# Editing a minibinder against a CsgD family regulator

A lone phenylalanine, on a loop near the start of the target chain, stands out in a site rich in valine, leucine and isoleucine. The target is a DNA-binding CsgD family transcriptional regulator from Sphingomonas, or possibly one domain of it.

Target sequence: MNFYPNVRLTSREEEVCRLVIKGLSAAEIGHCLGISARTVDQHCNNVSLKLGSENRAHMVAHLLVRGLIVITTADL

The binder has 73 residues and three helices.

Starting design: NNAANAGLSPEQRKERAVAEIRRLSREVAKYFAQGDRRRLIFWLKRLIRAAEEAGVPPVTVNALKEPLAELEQ

The two are predicted to dock like this:
Amino acid sequence: MNFYPNVRLTSREEEVCRLVIKGLSAAEIGHCLGISARTVDQHCNNVSLKLGSENRAHMVAHLLVRGLIVITTADL
Amino acid sequence: NNAANAGLSPEQRKERAVAEIRRLSREVAKYFAQGDRRRLIFWLKRLIRAAEEAGVPPVTVNALKEPLAELEQ
Repeated sequence: MNFYPNVRLTSREEEVCRLVIKGLSAAEIGHCLGISARTVDQHCNNVSLKLGSENRAHMVAHLLVRGLIVITTADL
Repeated sequence: NNAANAGLSPEQRKERAVAEIRRLSREVAKYFAQGDRRRLIFWLKRLIRAAEEAGVPPVTVNALKEPLAELEQ
């Protein structure tokens, strides 16, 4: 089964995006992952470019609608 | 459904809610990939409802409502 064969998130991009979906800010995500908020923003920008999204909400919508991120119990 | 949840631990209720969300997410992704607008609307509405009921963060639920509103125009 092959939804988006050409769009792939790196492991770090996936970690960042999962925390974005939980509603965490770049600073909070950076704290959780041991990286700077600027580095978090770079990961989000790279994901947005891959998805063609214009803002964070559009990025989240595409992550979920395209099935690139699937909600887990940890996200509740 | 509250009757089906009777006697479940909080963790078991989360697992059931997530299983439902995962099933709905697969349908949404499928019909998004096919370009099937009518089925995408149908399944996206159900995904949003399940996410709300499960307690998915409002910022994420609201993000999902944007493409639904656009599809229904």

Every structure and binding outcome described here is computed rather than measured. Each mutant is made from, and compared with, the best design so far, called the working design.

## 1. Mutant K30E

Does K30E make the complex less stable?

Prediction: Yes, much less stable. Neither side chain at this helix 1 position holds a steady target contact, and binder V56 gains one with target L76. The contacts do not explain the loss, though the charge reversal may matter. K30 stays.

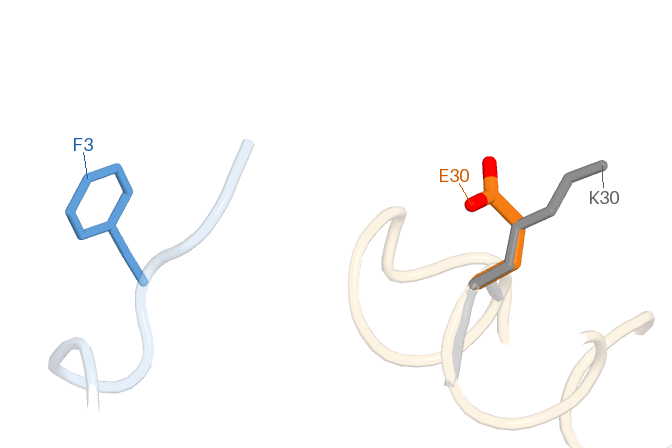
K30E near target F3, with the old side chain gray, the new one orange and the target blue. These views use one predicted model apiece and draw its polar contacts as dashes; the text goes by what most predictions agree on, which may be fewer bonds.

## 2. Mutant R22Q

Could R22Q boost affinity for the target?

Prediction: Yes, it likely boosts binding. On helix 1, glutamine keeps arginine's contact with target V70 and adds a hydrogen bond to the backbone of target I71. Its amide plausibly steadies this loop, where binder V56 now meets target I71 and L76. R22Q enters the working design.

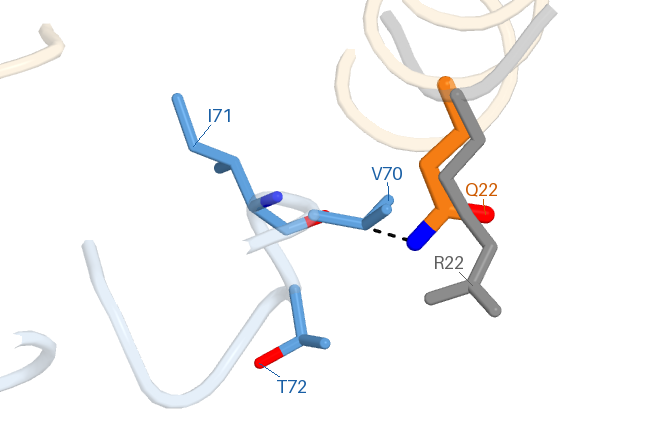
R22Q with target V70, I71 and T72.

## 3. Mutant F32V+A63Q

Consider F32V+A63Q. Does it raise, lower or preserve binding?

Prediction: It lowers it sharply. Beforehand, F32 on helix 1 lies against target V65 and R66, and A63 on helix 3 against target A57 and V60. The mutant cannot be placed reliably, so its contacts are unknown. Losing the ring or crowding the alanine's site could be responsible. Neither edit is kept.

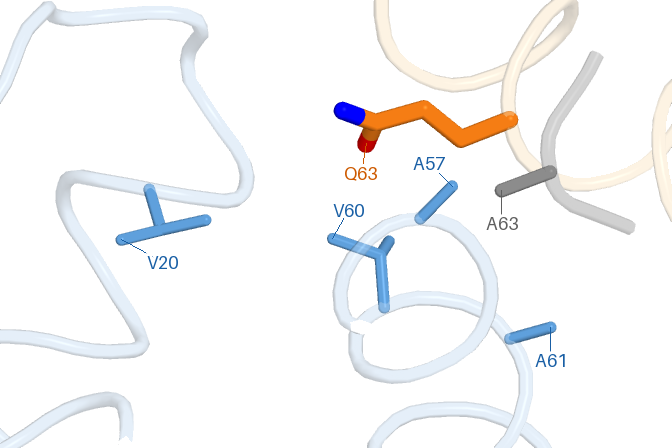
A63Q with target V20, A57, V60 and A61.

## 4. Mutant K14R+T60V

Does K14R+T60V destabilize the association?

Prediction: Yes, it becomes less stable. On helix 1, arginine still meets target L76 but loses lysine's hydrogen bond to the backbone of target T73. On helix 3, valine touches target I21, L64 and I71 but lacks the hydroxyl that bonds to the target I21 backbone. Either lost bond could matter, and both edits are dropped.

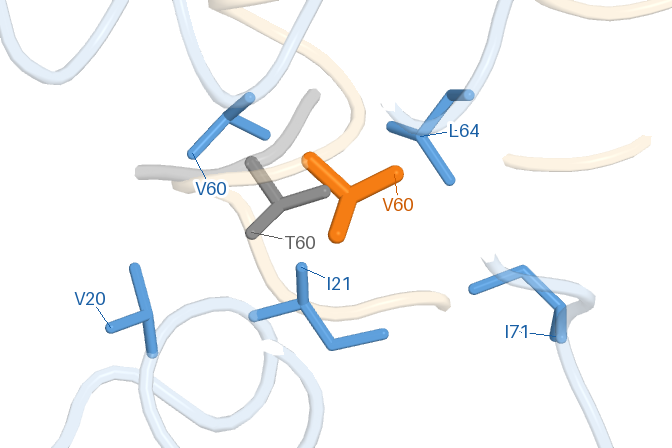
T60V with target I21, V60, L64 and I71.

## 5. Mutant L64E

Could L64E strengthen binding?

Prediction: No, it likely weakens it greatly. Both side chains on helix 3 rest against the target's own L64. Glutamate brings a charge to that nonpolar surface, probably paying to shed water with little in return. The leucine stays.

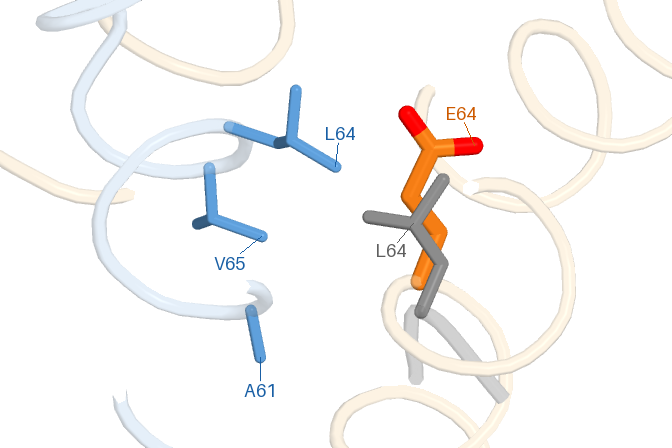
Binder L64E with target A61, L64 and V65.

## 6. Mutant A51H

Consider A51H. Does binding rise, fall or hold?

Prediction: It rises. Alanine on helix 2 has no lasting target contact, while histidine just grazes target L64 and I71. Binder V18, S25 and F32 also pick up target I71, V70 and Y4, respectively, so the benefit may come from how the binder settles. A51H is carried forward.

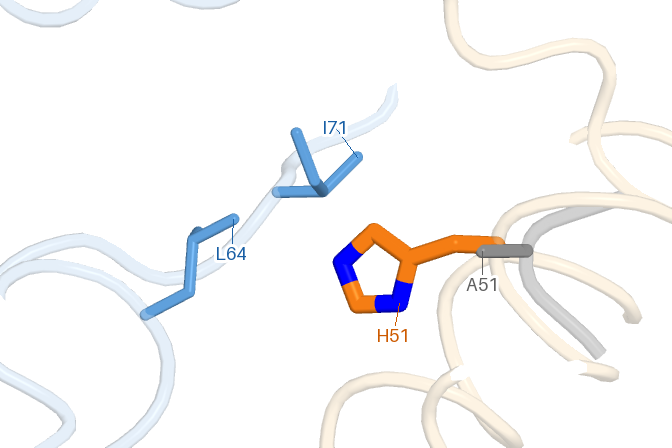
A51H with target L64 and I71.

## 7. Mutant L64V+P67Y

Does L64V+P67Y make the complex less stable?

Prediction: No, it becomes more stable. On helix 3, valine only skims the target L64 that leucine rests on. Proline meets target A61 alone, whereas tyrosine spreads across target A61, H62 and V65. The broad ring may explain the gain, but neither edit is tested alone. Both join the working design.

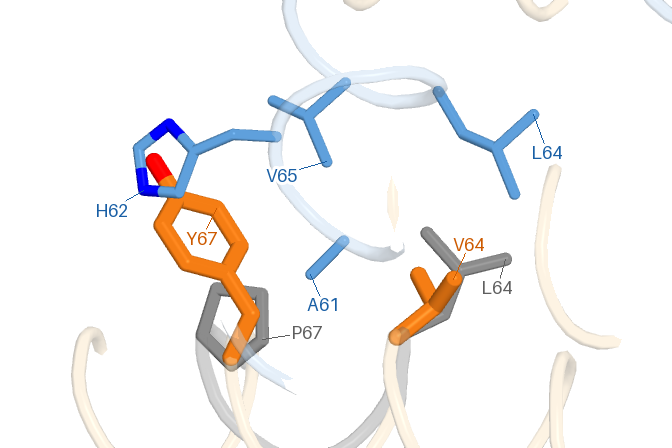
Binder L64V+P67Y with target A61, H62, L64 and V65.

## 8. Mutant S25F

Could S25F boost affinity?

Prediction: No, it likely reduces it sharply. Serine on helix 1 only brushes target F3, while phenylalanine reaches target L64 and I71. Binder T60 stops packing against target I21 and V60, and binder V56 leaves target I71, suggesting that the ring displaces a good fit. S25 stays.

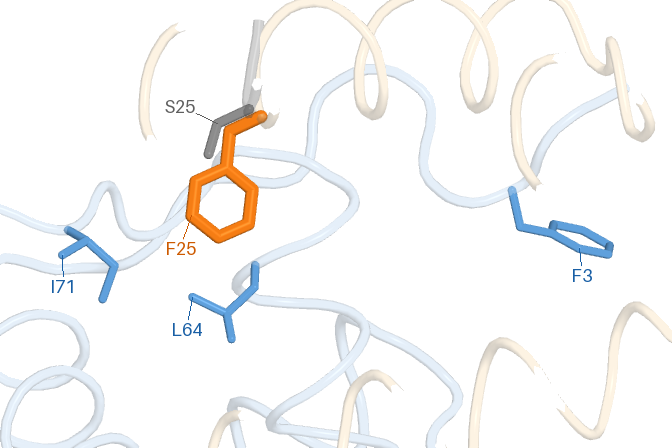
S25F with target F3, L64 and I71.

## 9. Mutant V18M+S25L

Consider V18M+S25L. Does it raise, lower or preserve binding?

Prediction: It lowers it greatly. On helix 1, methionine keeps valine's contacts with target T72 and T73 and adds I71 and L76. Leucine reaches target L64, while binder I21 loses target I71. Bulk at position 25 is again a suspect, although V18M may contribute. Both edits are dropped.

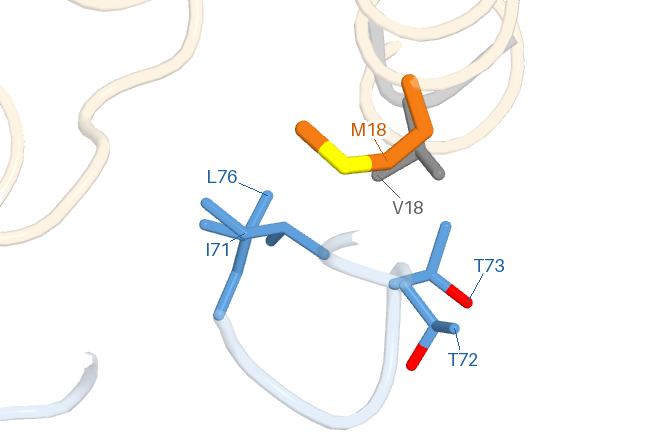
V18M with target I71, T72, T73 and L76.

## 10. Mutant R26P

Does R26P destabilize the association?

Prediction: No, stability is about the same. Proline on helix 1 gives up arginine's contact with target F3. New contacts elsewhere, including binder L44 with target V65, may offset this loss and proline's usual strain on a helix. R26 stays.

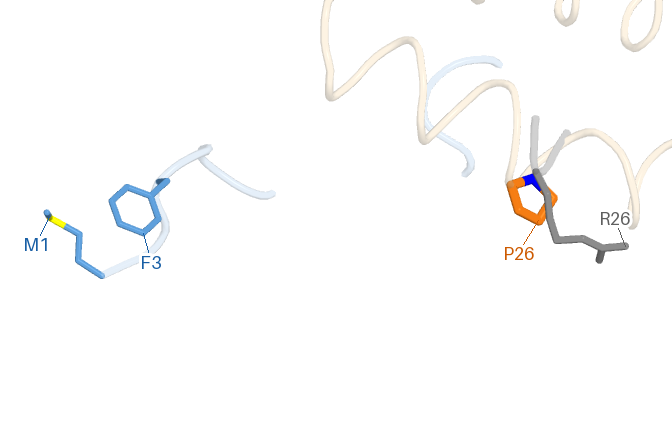
R26P with target M1 and F3.

## 11. Mutant A29D

Could A29D tighten binding?

Prediction: No, it likely loosens it. Alanine on helix 1 sits against target F3 and Y4, whereas aspartate meets target R66. Binder Q22 also loses its hydrogen bond to target I71. Pairing opposite charges apparently cannot repay these losses, and A29 stays.

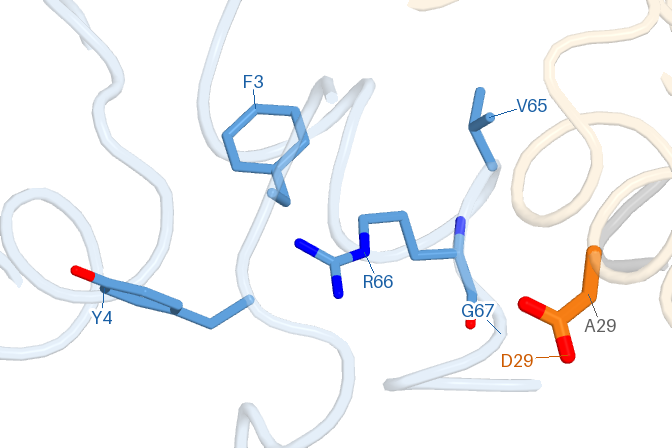
A29D with target F3, Y4 and R66.

## 12. Mutant E70Q

Consider E70Q. Does binding rise, fall or hold?

Prediction: It holds about level. Glutamate on helix 3 scarcely reaches target H58, and glutamine has no steady partner, so this charge seems to matter little. The edit is not kept.

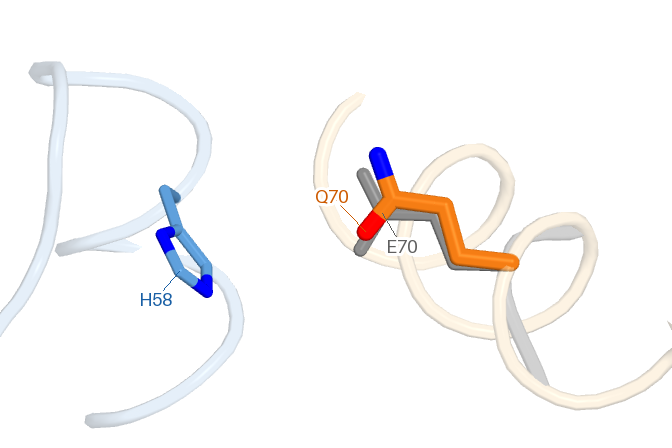
E70Q with target H58.

## 13. Mutant V28G

Does V28G make the complex less stable?

Prediction: Yes, stability falls. Valine on helix 1 presses against target V65, while glycine merely grazes target F3. Removing the side chain probably costs both nonpolar packing and helix rigidity. V28 stays.

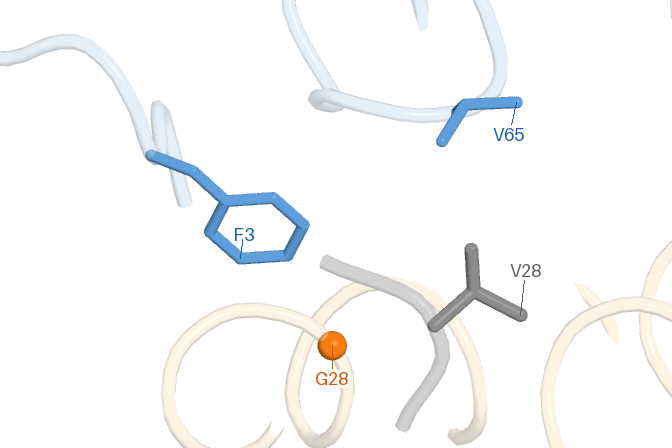
V28G with target F3 and V65.

## 14. Mutant F32Y

Could F32Y boost affinity?

Prediction: No, it likely stays level. Tyrosine keeps phenylalanine's contacts with target V65 and R66 and trades target H62 for F3. The added hydroxyl brings no evident benefit, and F32 stays.

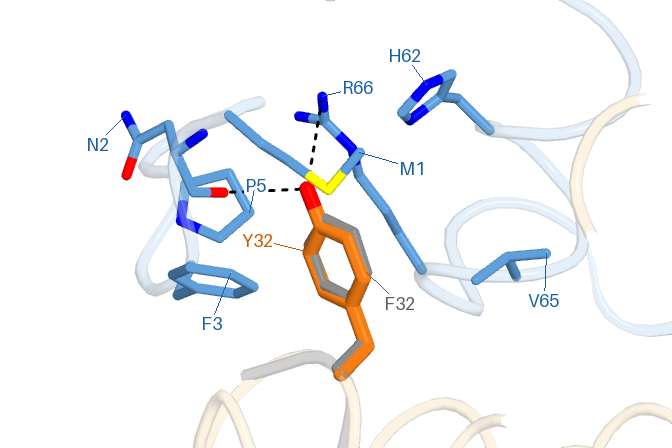
F32Y with target F3, H62, V65 and R66.

## 15. Mutant H51R

Consider H51R. Does it raise, lower or preserve binding?

Prediction: It lowers it sharply. Where histidine lightly touches target L64 and I71, arginine leans on that leucine, and binder T60 loses its hydrogen bond to target I21. A long, charged side chain probably suits this nonpolar patch poorly. H51 stays.

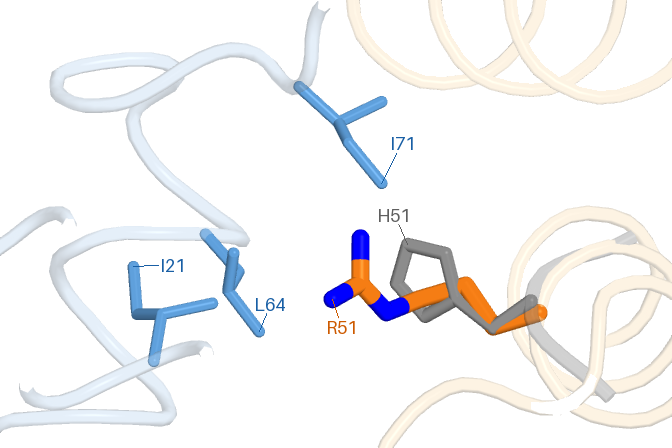
H51R with target I21, L64 and I71.

## 16. Mutant T60S

Does T60S destabilize the association?

Prediction: No, stability is about the same. Serine loses threonine's packing against target I21 and V60 but keeps the backbone hydrogen bond, while binder V59 gains target I21, K22 and G23. The hydroxyl appears to matter more than the methyl group. T60 stays.

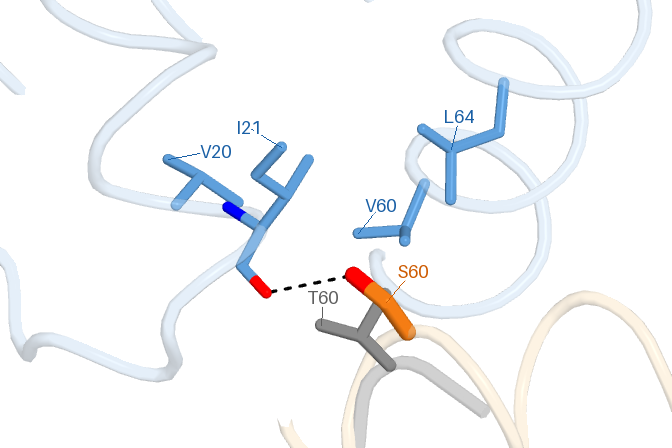
T60S with target V20, I21, V60 and L64.

## 17. Mutant R26Y+G55W

Could R26Y+G55W strengthen binding?

Prediction: No, binding likely stays level. Tyrosine meets target F3 as arginine does. In the loop after helix 2, glycine brushes target L76, but tryptophan finds no lasting partner, so its large surface seems to go unused. Neither edit is kept.

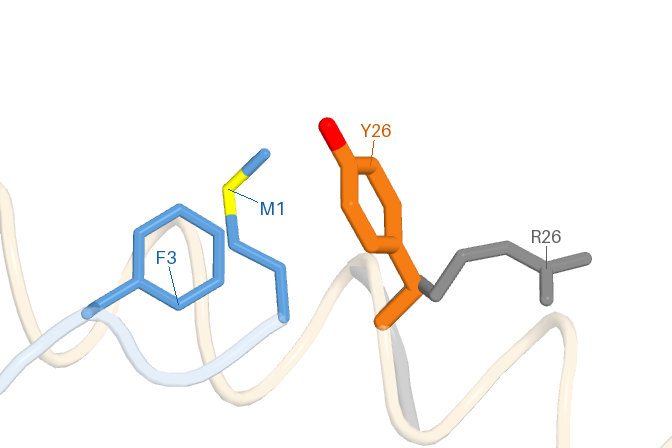
R26Y with target M1 and F3.

## 18. Mutant F32W

Consider F32W. Does binding rise, fall or hold?

Prediction: It holds about level. Tryptophan loses target H62 but still covers target V65 and R66, suggesting that various aromatic rings can serve here. F32 stays.

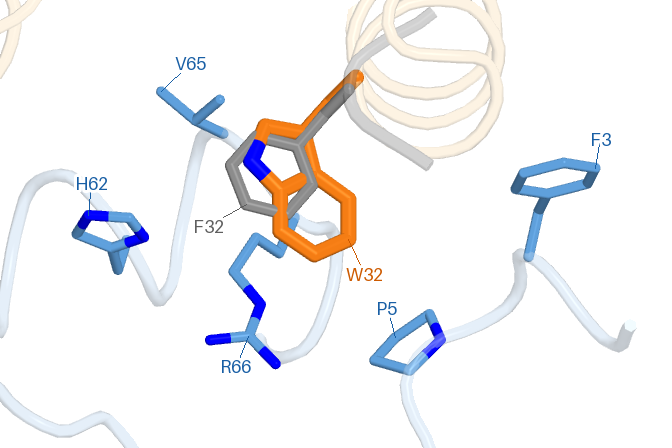
F32W with target F3, H62, V65 and R66.

## The final design

The best design is mutant 7, which carries R22Q+A51H+L64V+P67Y. It is predicted to bind far better than the start, and its interface is modelled with confidence.

Final sequence: NNAANAGLSPEQRKERAVAEIQRLSREVAKYFAQGDRRRLIFWLKRLIRAHEEAGVPPVTVNAVKEYLAELEQ

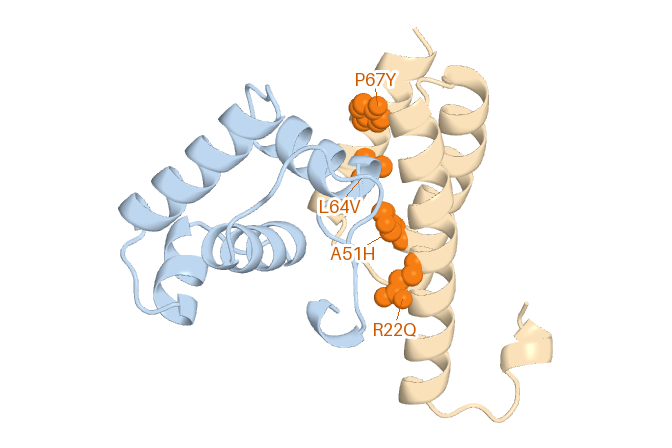
The final complex, with the target pale blue, the binder pale orange and side chains that differ from the start as orange spheres.

## What this target wants

The predictions favor nonpolar and aromatic cover for the target helix spanning A57 to R66. On the binder, that means valine at 28, an aromatic ring at 32 and a nonpolar residue at 64, with V64 and Y67 favored as a pair. Binder A29 suits target F3 and Y4, and histidine at 51 does better than alanine or arginine.

They also favor hydrogen bonds to the target backbone, from glutamine at binder position 22 to target I71 and probably from a hydroxyl at 60 to target I21. Binder K14 and A63 also sit in the interface, though neither is edited alone.

The modelled outcomes argue against glutamate at binder positions 30 and 64, aspartate at 29, arginine at 51, glycine at 28 and bulk at 25. Added contacts appear to help only when the surrounding fit survives.